Mutating a minibinder against DEHA2F17556p

The target is DEHA2F17556p from Debaryomyces.

Target sequence: MFELYGGAVTTVLPAGIVDVSDMREVPDNQEVFIIEDGDKDVSIIFDLLEQVDAQDINAALRMHIDDMLETNQFTMMEEIDSKVLNTKIHTCYVNCKNSIHLVSLIRLSKVETDIVISMHVGESDIEAVMDKYYGIFKVAGENFNIKNWELFN

Starting binder: MTALEFLRAYGGLPNRIYARYRRRLDARPGLSPRERARLRYRAQERAFREALRRAGLPYDPSLFRIIFGYLPRRPPERFDDRRR

Folding the sequences together gives this model.
């Protein structure tokens, strides 16, 4: 079990992950980790964001991805049930020229928050990314658990 | 160069450059949390570009994203992370 946001959130992340906040200033609403994988750059990022004004999931993802990557092209993957949060996790990927970005959206309307979990992989082959990293990404989202809801006050 | 190799060898340089920009931003009144987050993100990228230039390294936007994330410009207005 891995603690985020001062213990207000827990999740599951692989052993040996590096917390970037030990090396540079990370915004209060963000957690950034680097996964060492030989010669590849891989990060997983948790963002607590103001919920965008869109009811349609595709529209919401489009707004977030445009903000993140200046594109509105993405490919929907699966919809996962978060039993912990009792809500849906909407996953997609964005294929950039030299990288693939995995993106999950969890919408918490009661606190007007969109949770965006993302993974940047310096690999252009989606099958390779799915084989090696999607499991880590999926587990992190499925186990994303809010222990202290005062985080949103 | 990997993100961790950069951070271990050069991580102090972008932090020092960013600190100057950060002080100016923190002194500005009237910025919403969203505006402040957006300006801090831009300042971090500018500091990173300058750090690479001073180190004689080519600019790599993928390296910036790995280290600094996608720093979304829309933090919740009522967010309070007491761990900081």
């Amino acid at each position: 079990m891995f603690e985020l946001y001062g213990g207000a959130v827990t999740t599951v992340l692989p052993a040996g992950i590096v917390d970037v906040s030990d090396m540079r200033e990370v915004p209060d609403n963000q957690e950034v980790f680097i996964i060492e994988d030989g010669d590849k750059d891989v990060s997983i990022i948790f963002d607590l964001l103001e919920q965008v004004d869109a009811q349609d999931i595709n529209a919401a993802l489009r707004m977030h991805i445009d903000d993140m990557l200046e594109t509105n092209q993405f490919t929907m993957m699966e919809e996962i049930d978060s039993k912990v949060l009792n809500t849906k996790i909407h996953t997609c990927y964005v294929n950039c020229k030299n990288s693939i970005h995995l993106v999950s959206l969890i919408r918490l309307s009661k606190v007007e928050t969109d949770i965006v979990i993302s993974m940047h992989v310096g690999e252009s082959d989606i099958e390779a990314v799915m084989d090696k990293y999607y499991g880590i990404f999926k587990v992190a989202g499925e186990n994303f658990n809010i222990k202290n809801w005062e985080l949103f006050n | 160069m990997t993100a961790l190799e950069f951070l271990r060898a050069y991580g102090g340089l972008p932090n020092r450059i960013y600190a100057r920009y950060r002080r100016r931003l923190d002194a500005r009144p009237g910025l919403s949390p969203r505006e402040r987050a957006r300006l801090r993100y831009r300042a971090q990228e500018r500091a990173f570009r300058e750090a690479l230039r001073r180190a004689g390294l080519p600019y790599d936007p993928s390296l910036f994203r790995i280290i600094f994330g996608y720093l979304p410009r829309r933090p919740p207005e009522r967010f309070d992370d007491r761990r900081r």

Every structure and binding effect here is a computer prediction, not a measurement.

1. Binder Pro76, a loop residue lying against target Leu48 and Leu49, goes to Leu. Introducing this mutation raises predicted affinity. Leu76 keeps both neighbors and adds target Glu50, Thr113 and Phe152, so the longer side chain probably fills this largely hydrophobic patch better. This candidate becomes the parent.

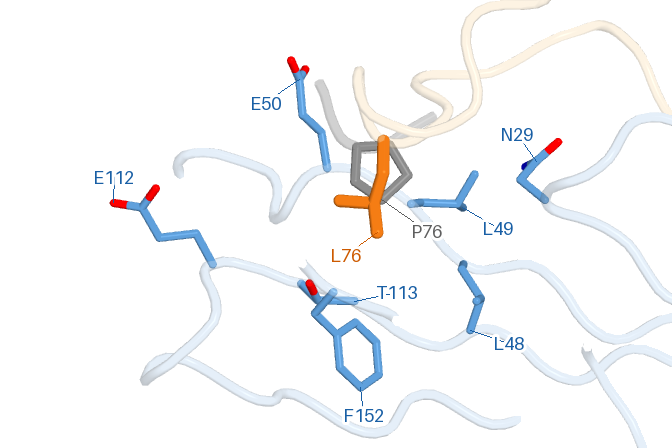
Pro76 to Leu near target Leu48, Leu49, Thr113 and Phe152, with the old side chain gray, the new one orange and target residues blue. In every panel, a dashed line is a polar contact in that particular model; a bond that most other predictions lack is treated as absent in the text.

2. Tyr70 to Pro replaces a loop residue that rests on target Ile45, Met68, Leu69, His101 and Ser118 and hydrogen-bonds to His101. Applied to the parent, it disfavors binding in the model. Pro70 reaches only Met68, and losing the ring's broad contact is the likely cost.

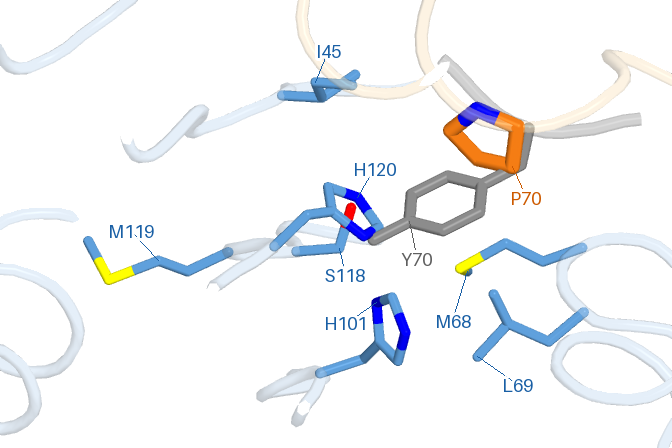
Tyr70 to Pro, with target Ile45, Met68, Leu69 and His101.

3. Arg65 to Val and Ile67 to Phe alter helix 3, where Arg65 touches target His120 and the Ile67 backbone hydrogen-bonds to target Arg24. Introduce both and the prediction is a steep decline in binding. Those contacts survive, but binder Ile66 loses its backbone bond to target Ser43. The helix may sit less well, through either mutation.

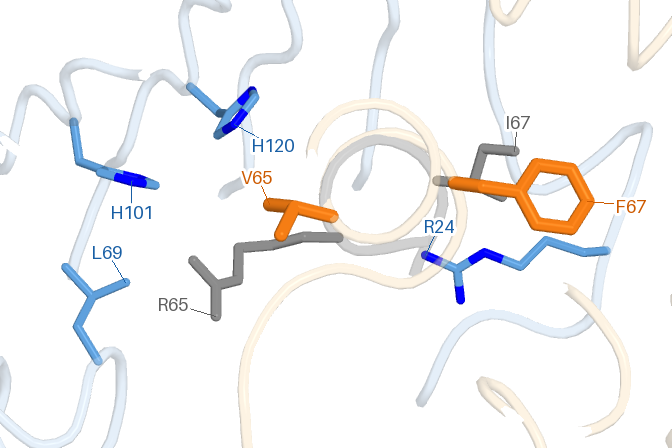
Arg65 to Val and Ile67 to Phe, with target Arg24 and His120.

4. Phe68 to Gln removes a helix 3 ring lying against target Arg24. With this mutation, the target is expected to find the binder a looser partner. Gln68 only grazes Arg24, suggesting that an aromatic face suits the arginine better than an amide does.

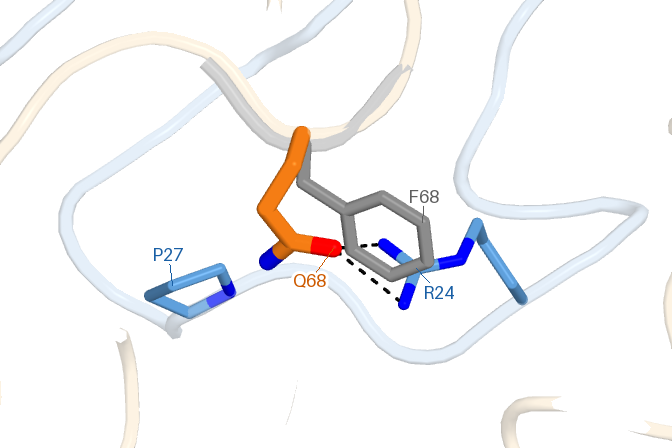
Phe68 to Gln, with target Arg24 and Pro27.

5. Arg8 to His changes a helix 1 residue salt-bridged to target Glu36. The predicted effect on binding is unfavorable. His8 has no lasting target contact, probably because it is shorter and mostly uncharged.

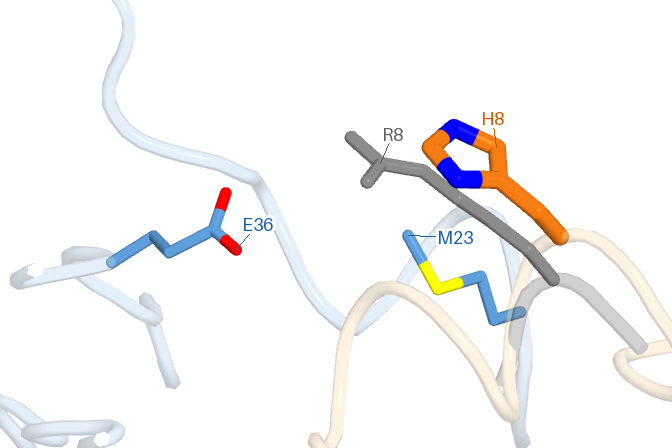
Arg8 to His, with target Met23 and Glu36.

6. Arg22, also in helix 1, forms a salt bridge with target Glu25. Introducing Arg22 to His lowers predicted affinity. The bridge disappears with nothing in its place, so reach and positive charge seem to matter here too.

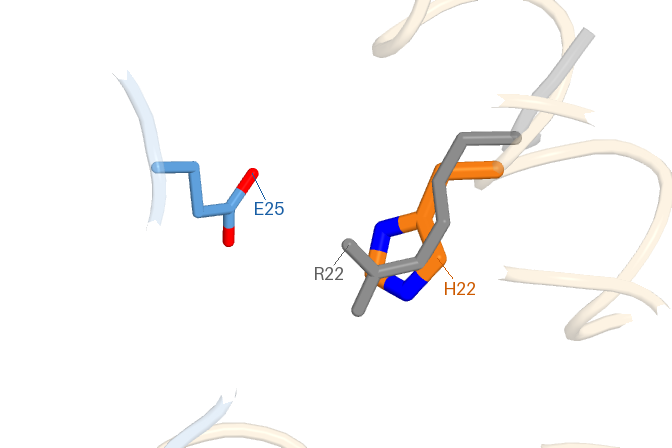
Arg22 to His, with target Glu25.

7. Ser62 to Glu and Leu71 to Glu replace residues that only brush the target, the first at His120, the second at Asp67 and Met68. Applied together, they favor binding in the model. Glu62 hydrogen-bonds to His120, Glu71 stays peripheral, and binder Tyr18 gains a hydrogen bond to target Glu25. The added bonds may help, though neither mutation is isolated. Both enter the parent.

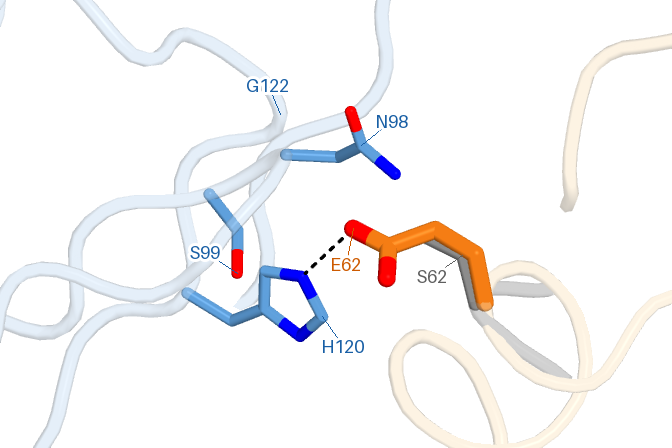
Ser62 to Glu, with target Asn98, Ser99 and His120.

8. Pro72 to Lys comes with Arg78 to Gln. Pro72 has no stable contact, while Arg78 lies along target Leu151, Phe152 and Asn153 and hydrogen-bonds to the Leu151 backbone. Introduce the pair and computed binding declines. Lys72 bridges to target Asp47, but Gln78 leaves Leu151 and binder Tyr18 leaves target Glu25. These losses may outweigh the bridge.

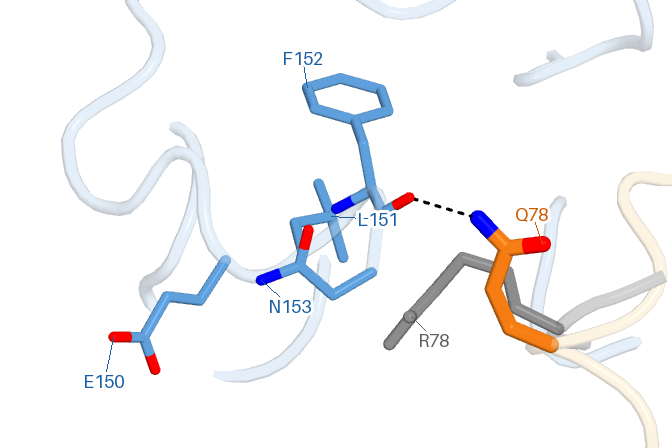
Arg78 to Gln, with target Leu151, Phe152 and Asn153.

9. Tyr70 to Gly accompanies Pro72 to Lys. Tyr70 still covers target Ile45, Met68, Leu69 and His101, and Pro72 has no steady partner. The target is expected to find this candidate a looser partner. Gly70 hardly reaches Met68, and Lys72 now pairs with target Glu70, apparently too little to replace the ring in this pose.

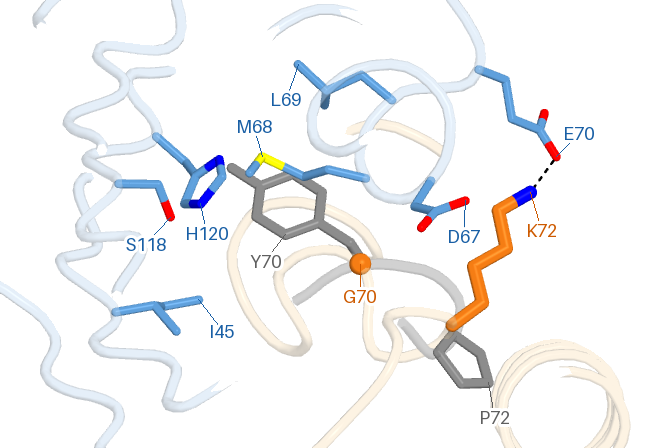
Tyr70 to Gly and Pro72 to Lys, with target Ile45, Asp67, Met68 and Glu70.

10. Glu71 to Lys reverses a loop charge that just grazes target Asp67. The computed verdict on binding is unfavorable. Lys71 bridges to target Glu70, but binder Arg74 loses its bridge to Asp67 and binder Tyr18 its bond to target Glu25. The new charge pair seems to come at the expense of existing interactions.

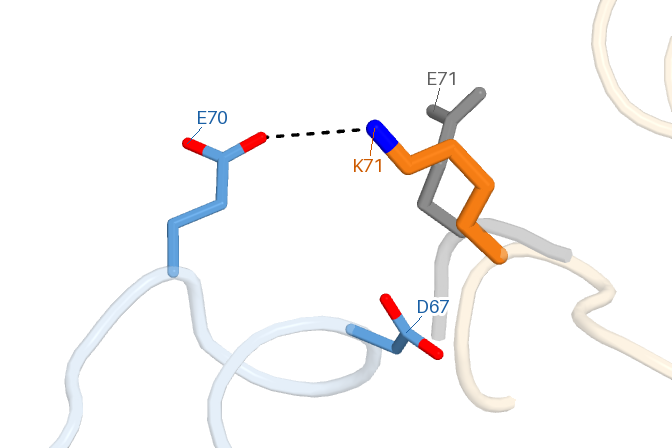
Glu71 to Lys, with target Asp67 and Glu70.

11. Pro72 to Lys, Arg73 to Tyr and Arg78 to Gln arrive together. Pro72 is unengaged, Arg73 bridges to target Asp47 and touches Leu49, Asp67 and Met68, and Arg78 lines the target's C-terminus. Introducing all three lowers predicted affinity. Lys72 takes over Asp47, Tyr73 keeps only Asp67, and Gln78 retains backbone bonds but packs less. Arg78 to Gln, shared with candidate 8, is a suspect, though never tested alone.

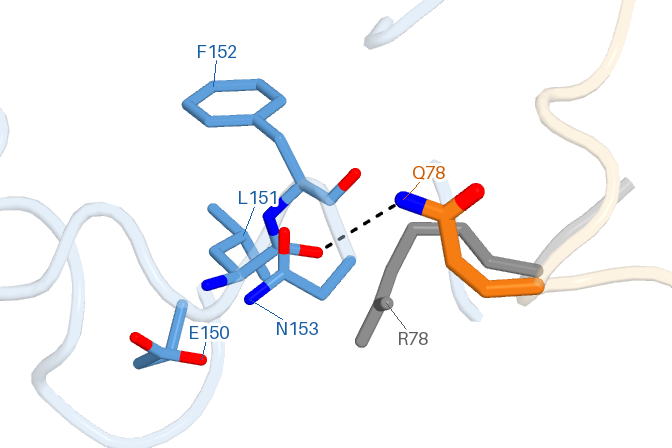
Arg78 to Gln, with target Glu150, Leu151, Phe152 and Asn153.

12. Pro14 to Tyr, at a helix 1 position with no steady contact, joins Arg73 to Tyr, which removes the arginine paired with target Asp47. Applied to the parent, they favor binding in the model. The binder shifts: Tyr14 settles on target Arg24, binder Leu7 gains target Val20 and Arg24, and Tyr73 merely skims target Glu70. Closer packing around Arg24 is a plausible reason, and losing proline may also steady the helix. Both mutations carry forward.

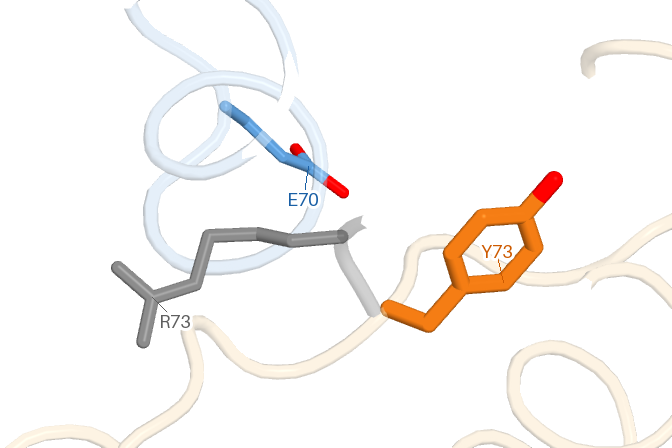
Arg73 to Tyr near target Glu70, with the old binder overlaid on the new pose.

13. Asn15 to His and Arg22 to Asn change two residues holding target Glu25, one by a hydrogen bond to its backbone, the other by a salt bridge. Asn15 also touches target Arg24. Introduce both and predicted binding falls sharply. Each replacement scarcely reaches Glu25, which probably leaves this target loop poorly held.

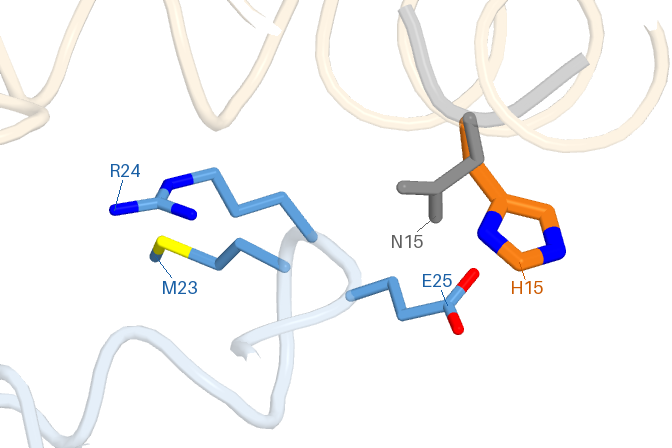
Asn15 to His, with target Met23, Arg24 and Glu25.

14. Ala3 to Lys, Phe68 to Asp and Glu71 to Leu are combined. Ala3 bonds through its backbone to target Asp41, Phe68 rests on target Arg24, and Glu71 now shares a backbone bond with target Met68. The target is expected to find this a much looser partner. The pose moves, and although Lys3 adds a bond to target His120, Asp68 leaves Arg24 and Leu71 loses the Met68 bond. Losing the ring likely contributes, as in candidate 4.

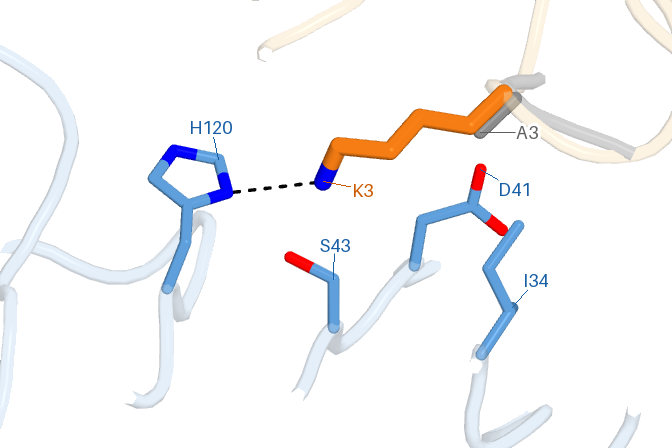
Ala3 to Lys, with target Ile34, Asp41, Ser43 and His120.

15. Ala3 to Arg comes with Arg8 to His. Ala3 sits against target Asp41, while Arg8 now only skims target Met23. The predicted effect on binding is strongly unfavorable. The complex cannot be modelled with confidence, so contacts offer no explanation.

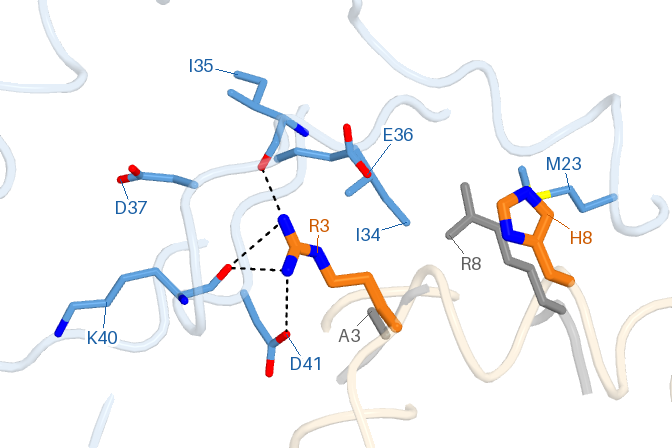
Ala3 to Arg and Arg8 to His, with target Met23, Glu36 and Asp41.

16. Pro33 to Lys and Ile67 to Glu replace residues touching target Glu50 and Arg24, respectively. Introducing them lowers predicted affinity. Each forms a salt bridge with that same neighbor, but the binder moves and its Glu71 loses hold of target Met68, Leu69 and Glu70. The bridges apparently do not repay the rearrangement.

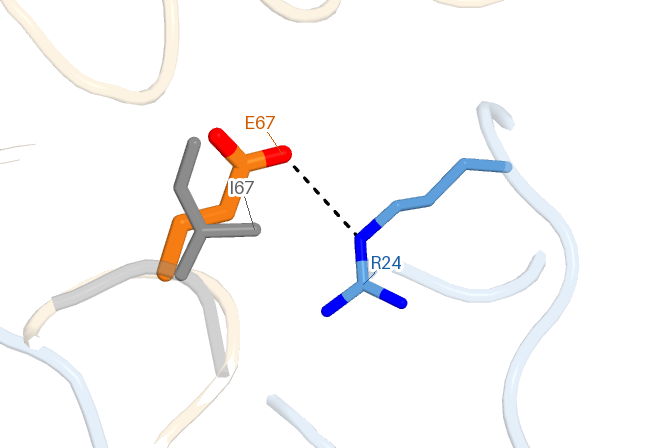
Ile67 to Glu, with target Arg24.

17. Arg54 to Leu, Tyr70 to Gly and Pro72 to Lys are made together. Arg54, in helix 2, and Pro72 lack steady contacts, and Tyr70 now touches only target Met68. Applied to this parent, the trio favors binding in the model. In a shifted pose, Lys72 bridges to target Asp47 and lies on Leu49 and Met68, Gly70 contributes little contact, and Leu54 stays off the interface. Unlike in candidate 9, the tyrosine has little to lose, and glycine may let the loop seat the lysine. An indirect effect of Leu54 is also possible. This is the new parent.

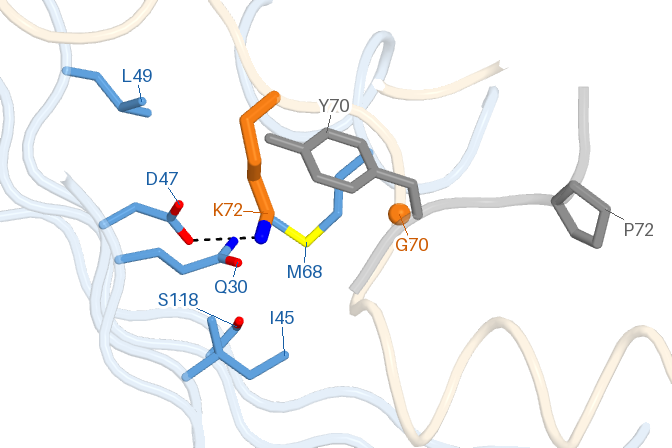
Tyr70 to Gly and Pro72 to Lys near target Asp47, Leu49 and Met68, with the old binder overlaid on the new pose.

18. Leu7 to Val and Phe68 to Ile change residues that both touch target Arg24, with Leu7 also covering Val20 and Met23. Introduce them and computed binding drops steeply. Val7 keeps only Met23, while Ile68 still meets Arg24 but has no ring. Smaller, beta-branched side chains probably fit this surface and their own helices less well.

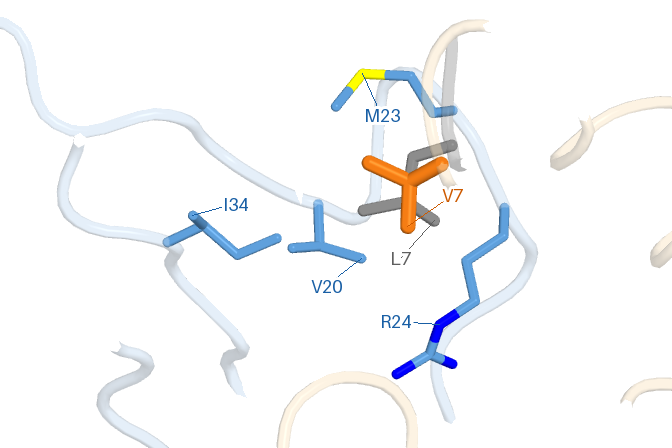
Leu7 to Val, with target Val20, Met23, Arg24 and Ile34.

The best design is candidate 17, predicted with a confident interface to bind far better than the start. It carries Pro14 to Tyr, Arg54 to Leu, Ser62 to Glu, Tyr70 to Gly, Leu71 to Glu, Pro72 to Lys, Arg73 to Tyr and Pro76 to Leu.

Final binder: MTALEFLRAYGGLYNRIYARYRRRLDARPGLSPRERARLRYRAQERAFREALRLAGLPYDPELFRIIFGGEKYRPLERFDDRRR

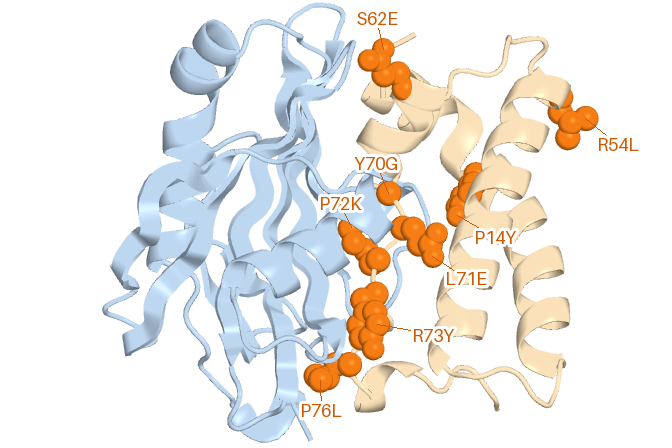
The whole final complex, with the target pale blue, the binder pale orange and side chains that differ from the start as orange spheres.

The predictions favor a binder that surrounds target Arg24 with hydrophobic and aromatic side chains, here Leu7, Tyr14, Ile67 and Phe68, and holds target Glu25 with the Asn15 amide and a long positive Arg22. Binder Ala3 meets target Asp41 through its backbone, and larger residues there appear only in much poorer candidates. In the binder's C-terminal loop, the model favors leucine at 76 against target Leu49 and Phe152, arginine at 78 along the target's C-terminus, and glutamate over lysine at 71. Lysine at 72 suits target Asp47, but only in some combinations.

The predictions argue against shortening the helix 1 arginines, removing the Phe68 ring, or dropping Tyr70 while it is broadly engaged. They also discourage adding salt bridges at the cost of existing packing and hydrogen bonds, even on this acidic target.